# Side-chain changes in a minibinder for a DAGKc domain-containing protein

The target, from a bacterial DAGKc domain-containing protein: MYYYIYDEFVSNKKYERELIAIENRLADLGIAGRVARLALFKHAEALIADELRRGQIETVVVVGNDQTVHKVSDAISGYDVALGLIPLGPDNQFGKMLGIPLGVAAVDVLSARNIEVIDVGRLNGQRFVTGVCFPRQIGTVICDNRFTMKTERAGVIEVRNLACEADPSGGMGNPTDGLLETVIAVEPKSFFFHRASSRKKSVVGSKEIEIDFPETVIATADGKKVESSHFSITVEPLALKVITGKERMF

The starting 63-residue minibinder: MIYKIKYKDDSVVFEYELDPGEEVEIEELPEGNVRFTFPNGLTGIFEDTKFSDLVVEIVPAEQ

Folding the sequences together gives this model.
């Protein structure tokens, strides 16, 4: 059985025609199911867990964006269910990395039911599915309690399962090898001479990452801001079944 | 002993504490990358980098 989780923002009238088309296509393909509207529930996580405990749900479908995935991914942890997406509106980097089109076309991907099992990450206890990004930071990174990276100038630190953004020209992590990739890209000392051609990146794969900063910084995990001076990141190998499209980036 | 790998401009310094008998493998790849492999199996890549861009040092561990 399919269980559809509608984010609050999709109740906006501008999505009404698209939601009607989506619901008609779900019915046409015989995959209509139960619906929960996050706008109507104070304790959405508990409601989702109660449904999953009944044992009839095989697929949980997010109708929303990256923030919706972030809300739902912890709630389905520990249940043998697949995650599907119907991406709407802005900020759909995860859906893009899974090769899932926006709107009604995503319903055909759900119906085709091509399942991949991927790793996910945890950042200070919170699950993330794409990556964690630390822009313009100086810090110390410890990988697997043995390898230390120290930055002497501000740069980008990215811990990726897939990537923080779906950039076709950028690197993509391997979300099936049980590792997260820590990428460090620092600005050269002579930035104006080296801007176009001298950027250097270092990439290390590991299972546990500890990052310390001298001050509180703002990181982004699946597009959501997290503030701390210390970040503990771990991989959960092969912890998430996802329905993917043919254009997936991994 | 501490195995250090860094760019010549000190922009990033990588450190690994070697136990006795442990060695680090470093390999320049045909694609213009440098790969290093640590005794615990941890592997890293310096992208668009040659050996001549890096400095390797082995120093005593600080107590």
């Amino acid at each position: 059985m399919y269980y559809y989780i509608y984010d609050e923002f999709v109740s906006n009238k501008k999505y009404e025609r698209e939601l009607i088309a989506i619901e008609n296509r779900l019915a046409d393909l015989g995959i209509a199911g139960r619906v929960a509207r996050l706008a109507l529930f104070k304790h959405a996580e508990a409601l989702i867990a109660d449904e999953l405990r009944r044992g009839q749900i095989e697929t949980v479908v997010v109708v929303g964006n990256d923030q919706t995935v972030h809300k739902v991914s912890d709630a389905i942890s520990g249940y043998d269910v697949a995650l599907g997406l119907i991406p709407l509106g802005p900020d759909n980097q995860f859906g893009k990395m899974l090769g899932i089109p926006l709107g009604v076309a995503a319903v055909d991907v759900l119906s085709a039911r091509n399942i991949e099992v991927i790793d996910v990450g945890r950042l200070n206890g919170q699950r993330f599915v794409t990556g964690v990004c630390f822009p313009r930071q100086i810090g110390t990174v410890i990988c697997d309690n043995r390898f230390t990276m120290k930055t002497e100038r501000a740069g980008v630190i990215e811990v990726r399962n897939l990537a923080c953004e779906a950039d076709p020209s950028g690197g993509m992590g391997n979300p099936t090898d049980g590792l997260l990739e820590t990428v460090i890209a620092v600005e050269p000392k002579s930035f104006f001479f080296h801007r176009a051609s001298s950027r250097k990146k270092s990439v290390v794969g590991s299972k546990e990452i500890e990052i310390d900063f001298p001050e509180t910084v703002i990181a982004t995990a699946d597009g959501k801001k997290v503030e701390s001076s210390h970040f503990s990141i771990t991989v959960e190998p092969l912890a998430l079944k996802v329905i993917t499209g043919k254009e997936r980036m991994f | 002993m501490i195995y250090k790998i860094k760019y010549k401009d000190d922009s990033v310094v990588f450190e690994y504490e070697l136990d006795p008998g442990e060695e680090v493998e470093i390999e320049e790849l045909p694609e213009g990358n440098v790969r290093f492999t640590f005794p615990n199996g941890l592997t890293g890549i310096f992208e668009d980098t040659k050996f001549s861009d890096l400095v390797v040092e082995i120093v005593p561990a600080e107590q």

The site centres on two target strands, roughly Arg146 to Thr151 and Lys200 to Ser206, which pair with the binder's second and fifth strands. It offers nonpolar side chains, including Phe147, Val186 and Val204, alongside charged ones such as Arg146 and Glu152.

All structures and binding outcomes here are computer predictions, based on a model's assessment of the interface, and none is measured. Each mutant is made from and compared with the working design, the best binder so far.

## The second strand and its surroundings

What does glutamate in place of Val12 do in the binder's second strand? It is expected to reduce affinity. Valine rests against target Val186, while glutamate also reaches Ile184 and hydrogen bonds to Ser202. The cost of putting a charge among nonpolar groups may outweigh these additions.

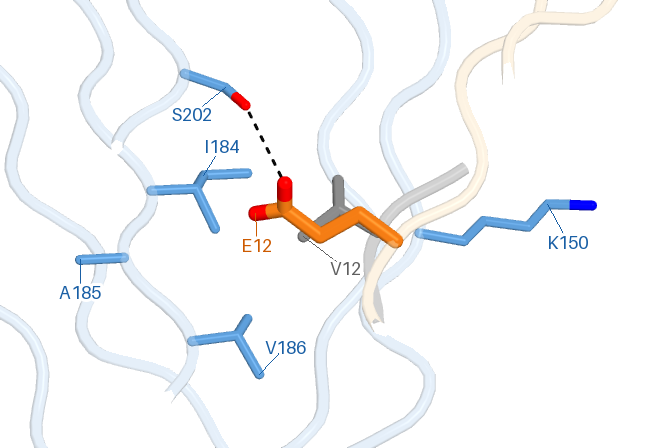
Glutamate (orange) in place of Val12 (gray), with target residues including Ile184, Val186 and Ser202 in blue. The close-ups each come from a single predicted structure, whose polar contacts are dashed; the discussion ignores those that don't recur across predictions.

How does the binder fare with arginine in place of loop residue Glu22, leucine in place of fourth-strand Phe36 and glutamate in place of fifth-strand Leu42? It ranks far lower, and the model cannot place it reliably. Glu22 normally forms a salt bridge with target Arg146, while the other two touch target Phe147. Charge repulsion and lost nonpolar contact are both plausible, but cannot be separated.

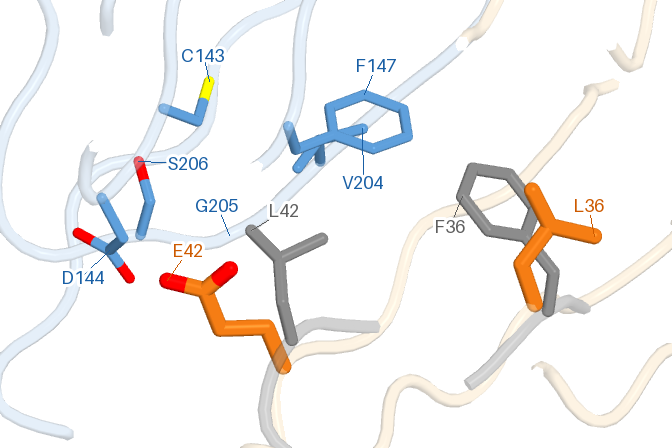
Glutamate in place of Leu42 and leucine in place of Phe36, overlaid on the earlier pose near target Phe147 and Val204.

What follows from aspartate in place of Ser11, in the loop before the second strand? Predicted binding is reduced. Serine's backbone hydrogen bond with target Glu152 gives way to a close approach of two negative charges, and binder Asp9 loses its salt bridge with target Arg153. Repulsion probably unsettles the loop.

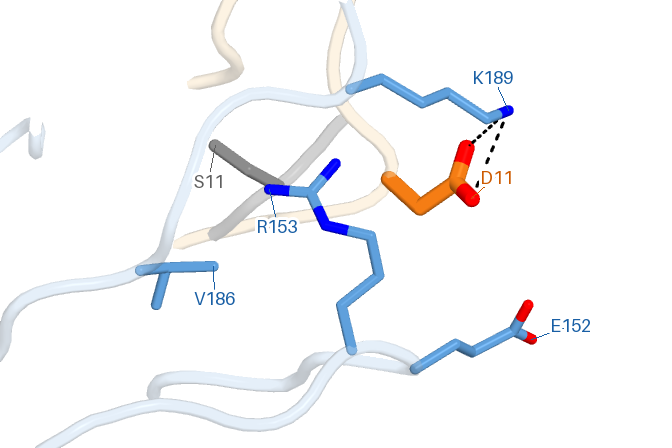
Aspartate in place of Ser11, near target Glu152 and Arg153.

How does tyrosine in place of second-strand Glu15 compare? The mutant ranks about the same. The backbone bond to target Thr148 persists, and contact with Thr148 and Lys150 may offset the lost salt bridge to that lysine. Glu15 stays.

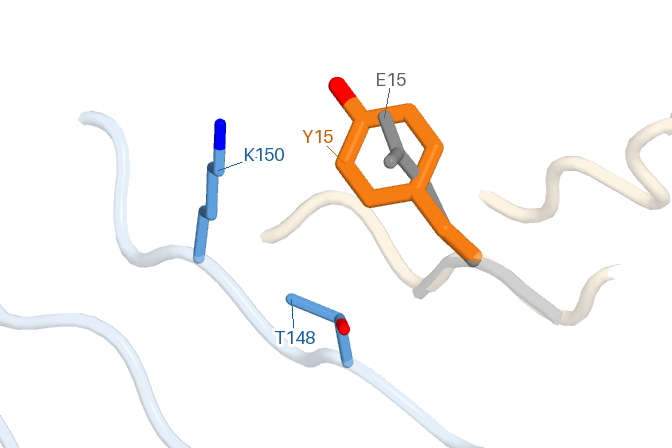
Tyrosine in place of Glu15, beside target Thr148 and Lys150.

And glutamate in place of Asp19, in the following loop? Predicted binding is essentially unchanged. Aspartate forms a salt bridge with target Arg146, which the longer glutamate only grazes, so this pairing seems dispensable. The starting binder remains the working design.

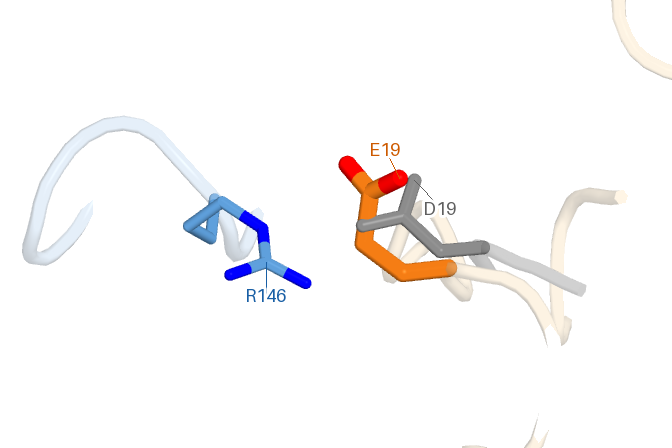
Glutamate in place of Asp19, beside target Arg146.

## The fifth strand and the surface around target Phe147

What is the effect of leucine in place of fifth-strand Phe46? This mutant is predicted to bind far better and becomes the working design. Phenylalanine hardly meets target Lys201 and Ser202, whereas leucine settles against Ser202. Elsewhere, binder Asp53 gains a salt bridge with target Lys200, and binder Ser11 and Val13 gain contact with target Val186 and Glu152, respectively. The smaller side chain may let the whole binder seat more closely.

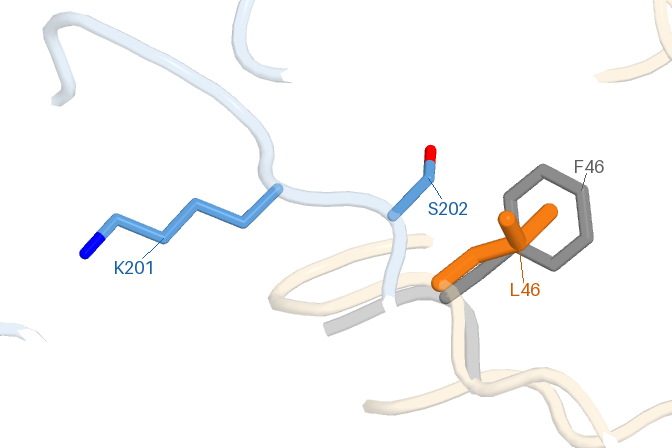
Leucine in place of Phe46, with target Lys201 and Ser202.

What happens with proline in place of loop residue Asp10, glutamine in place of Phe36 and valine in place of Leu42? Predicted binding is greatly reduced, and the binder docks differently. Asp10's backbone bond to target Arg153 and salt bridge with Lys189 disappear. Binder positions 36 and 42 both leave their packing against target Phe147 and Val204: glutamine merely brushes Phe147, and valine meets Met149. Any of the changes could contribute.

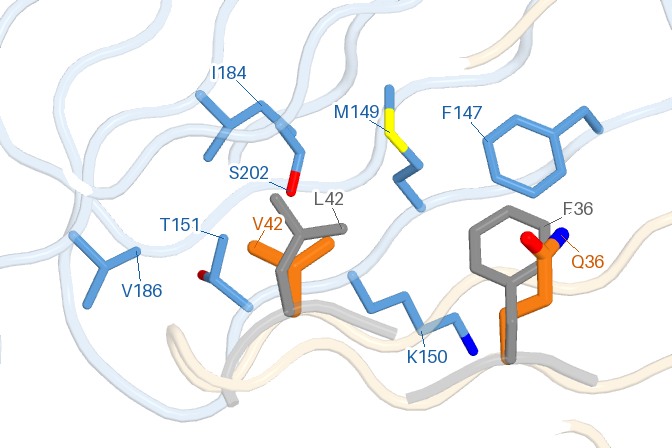
Valine in place of Leu42 and glutamine in place of Phe36, near target Phe147 and Met149, with the old binder overlaid on the new pose.

Where does isoleucine in place of fifth-strand Thr43 rank? It ranks far lower, with no dependable binding arrangement. Threonine bonds to target Gly205 through its backbone, which isoleucine could in principle do too, so the contacts do not explain the result.

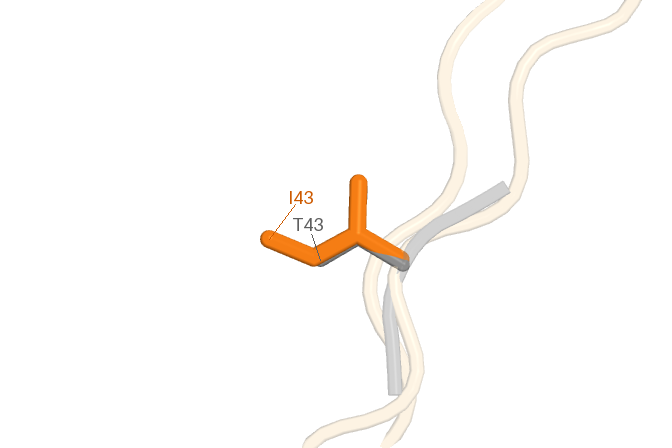
Isoleucine in place of Thr43, overlaid on the earlier pose, with no target residue near enough to draw.

What about glycine in place of Glu15, phenylalanine in place of neighbouring Tyr16 and glutamate in place of Leu42? Together they are expected to reduce affinity sharply, and the binder's placement becomes uncertain. The changes remove the charge that pairs with target Lys150 and the hydroxyl that may bond to target Arg146. They also put an acid where leucine meets target Cys143, Phe147 and Val204. Glu42 has now appeared in two poorly ranked mutants, which makes it suspect without isolating it.

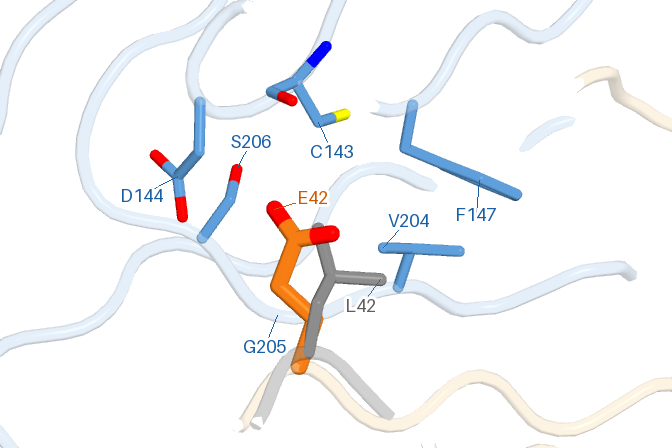
Glutamate in place of Leu42, overlaid on the earlier pose near target Cys143, Phe147 and Val204.

What results from glutamine in place of second-strand Val13, alanine in place of fourth-strand Phe38 and leucine in place of Thr43? The mutant is predicted to bind far worse. Alanine loses the ring's contact with target Phe147, and the binder's strands exchange partners: position 13 bonds to the backbone of target Gly205 instead of Lys150, while position 43 does the reverse. No single change can be blamed, and the working design still carries only Leu46.

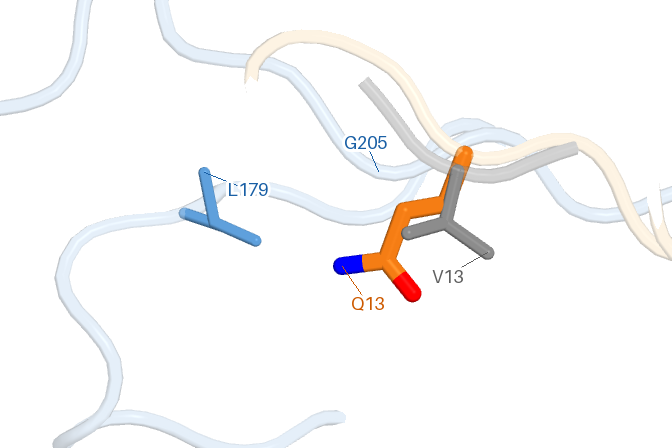
Glutamine in place of Val13, near target Leu179 and Gly205, with the old binder overlaid on the new pose.

## The paired strands and their flanks

What does tyrosine in place of Glu47 do, just beyond the fifth strand? It is expected to enhance affinity and is carried forward. Tyrosine keeps the backbone bond and packing with target Lys201 and also reaches Val203. Its ring probably suits that nonpolar surface better than a carboxylate.

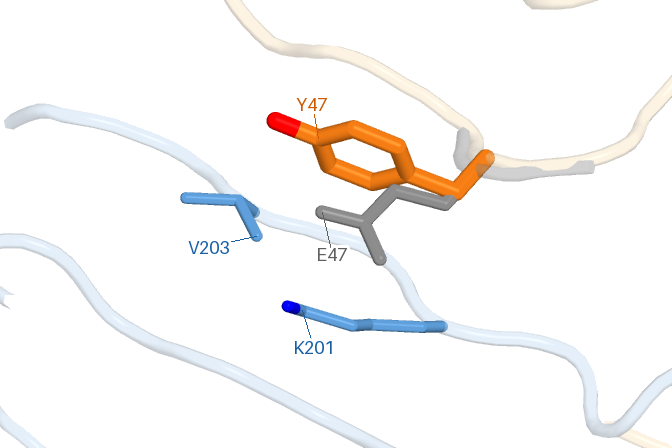
Tyrosine in place of Glu47, with target Lys201 and Val203.

How do glycine in place of Ser11, isoleucine in place of Val12 and leucine in place of fifth-strand Gly44 fare together? Predicted binding is improved, and all three join the working design. Gly11 bonds to the backbone of target Arg153 as well as Glu152. Ile12 extends beyond target Val186 to Thr151 and Ile184, and Leu44 lies against target Phe147 and Val204, where glycine offers almost nothing.

Binder Phe36 loses contact with those last two residues, and binder Thr43 loses its bond to target Gly205. Fuller nonpolar packing may compensate, though the credit belongs to the set.

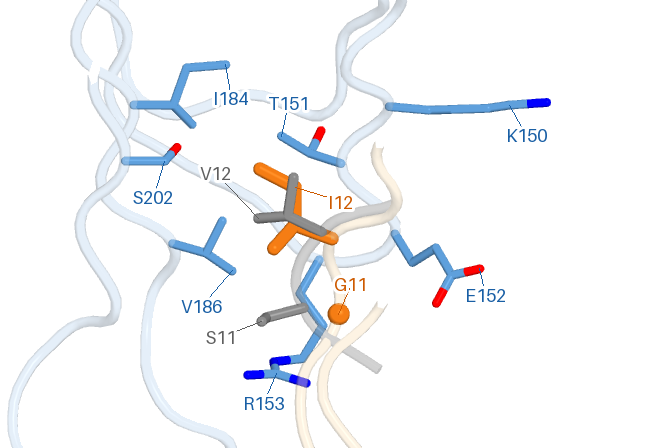
Glycine in place of Ser11 and isoleucine in place of Val12, near target Thr151, Glu152, Arg153, Ile184 and Val186.

What comes of histidine in place of first-strand Tyr7? Predicted binding stays about level, so tyrosine remains. Packing against target Lys200 becomes a hydrogen bond to it, and the adjacent binder loop rearranges its bonds to target Arg153. The exchanges appear to balance.

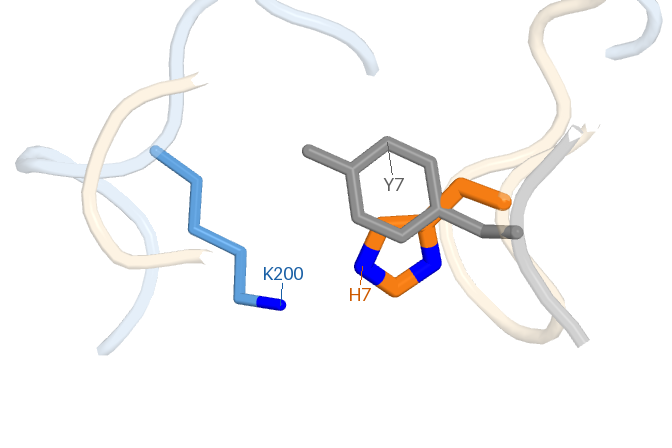
Histidine in place of Tyr7, beside target Lys200.

How does phenylalanine in place of Leu42 compare? It ranks lower and is set aside. Leucine touches target Phe147 and Val204, but the ring lies against Asp144 instead. This suggests that shape matters here as well as nonpolar character.

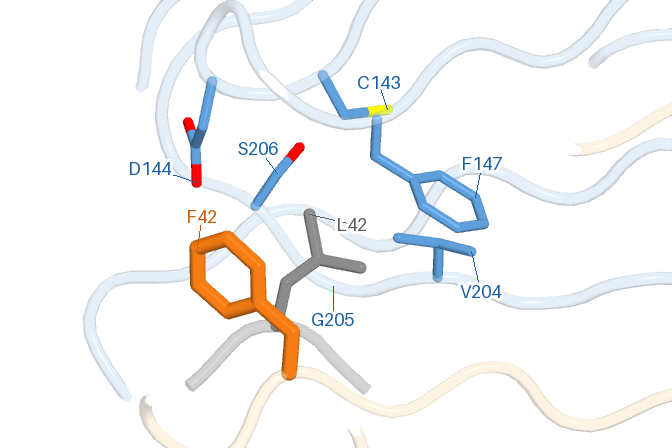
Phenylalanine in place of Leu42, near target Asp144, Phe147 and Val204.

And isoleucine in place of Tyr47? The ranking hardly moves, and tyrosine is retained. Isoleucine preserves the backbone bond to target Lys201 and the packing with Lys201 and Val203, so an aromatic ring seems unnecessary.

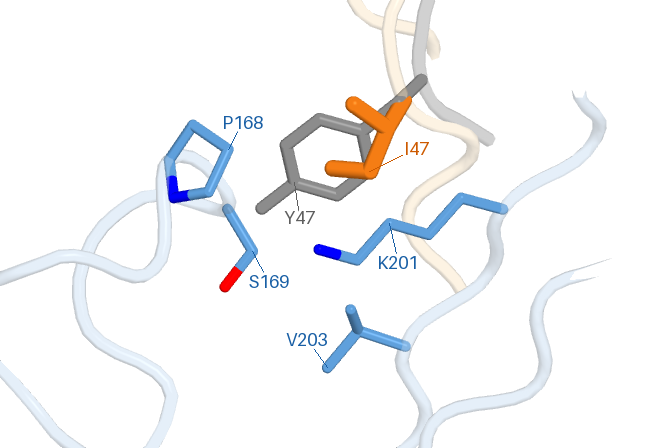
Isoleucine in place of Tyr47, near target Lys201 and Val203.

## The whole interface

The best design carries Gly11, Ile12, Leu44, Leu46 and Tyr47. Its interface is confidently modelled, and it is predicted to bind far better than the start.

Its sequence: MIYKIKYKDDGIVFEYELDPGEEVEIEELPEGNVRFTFPNGLTLILYDTKFSDLVVEIVPAEQ

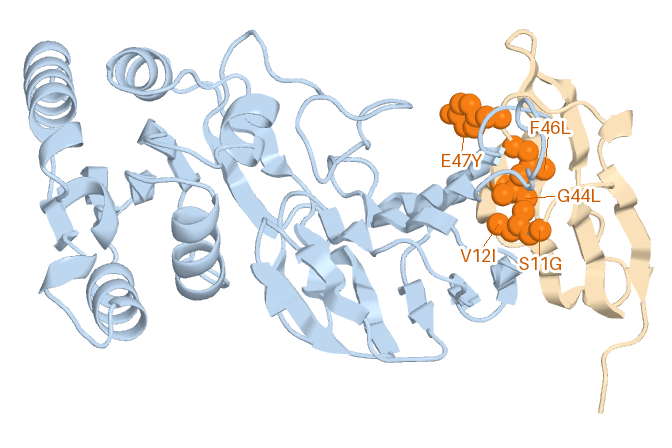
The final complex, with the target pale blue, the binder pale orange and side chains that differ from the start as orange spheres.

The predictions favor a binder that pairs with both target strands, through backbone bonds from positions 11, 13, 15 and 17 on one side and 45 and 47 on the other. Between them, binder Phe14, Tyr16, Phe38, Leu42 and Leu44 gather around target Phe147.

The clearest single preferences are leucine over phenylalanine at binder positions 42 and 46, and tyrosine or isoleucine at 47 to reach target Val203. Gly11, Ile12 and Leu44 are favored as a group, while positions 7, 15 and 19 tolerate the alternatives tried. The predictions argue against acids at 11 or 12, isoleucine in place of Thr43, and combinations that shrink or charge the side chains facing target Phe147.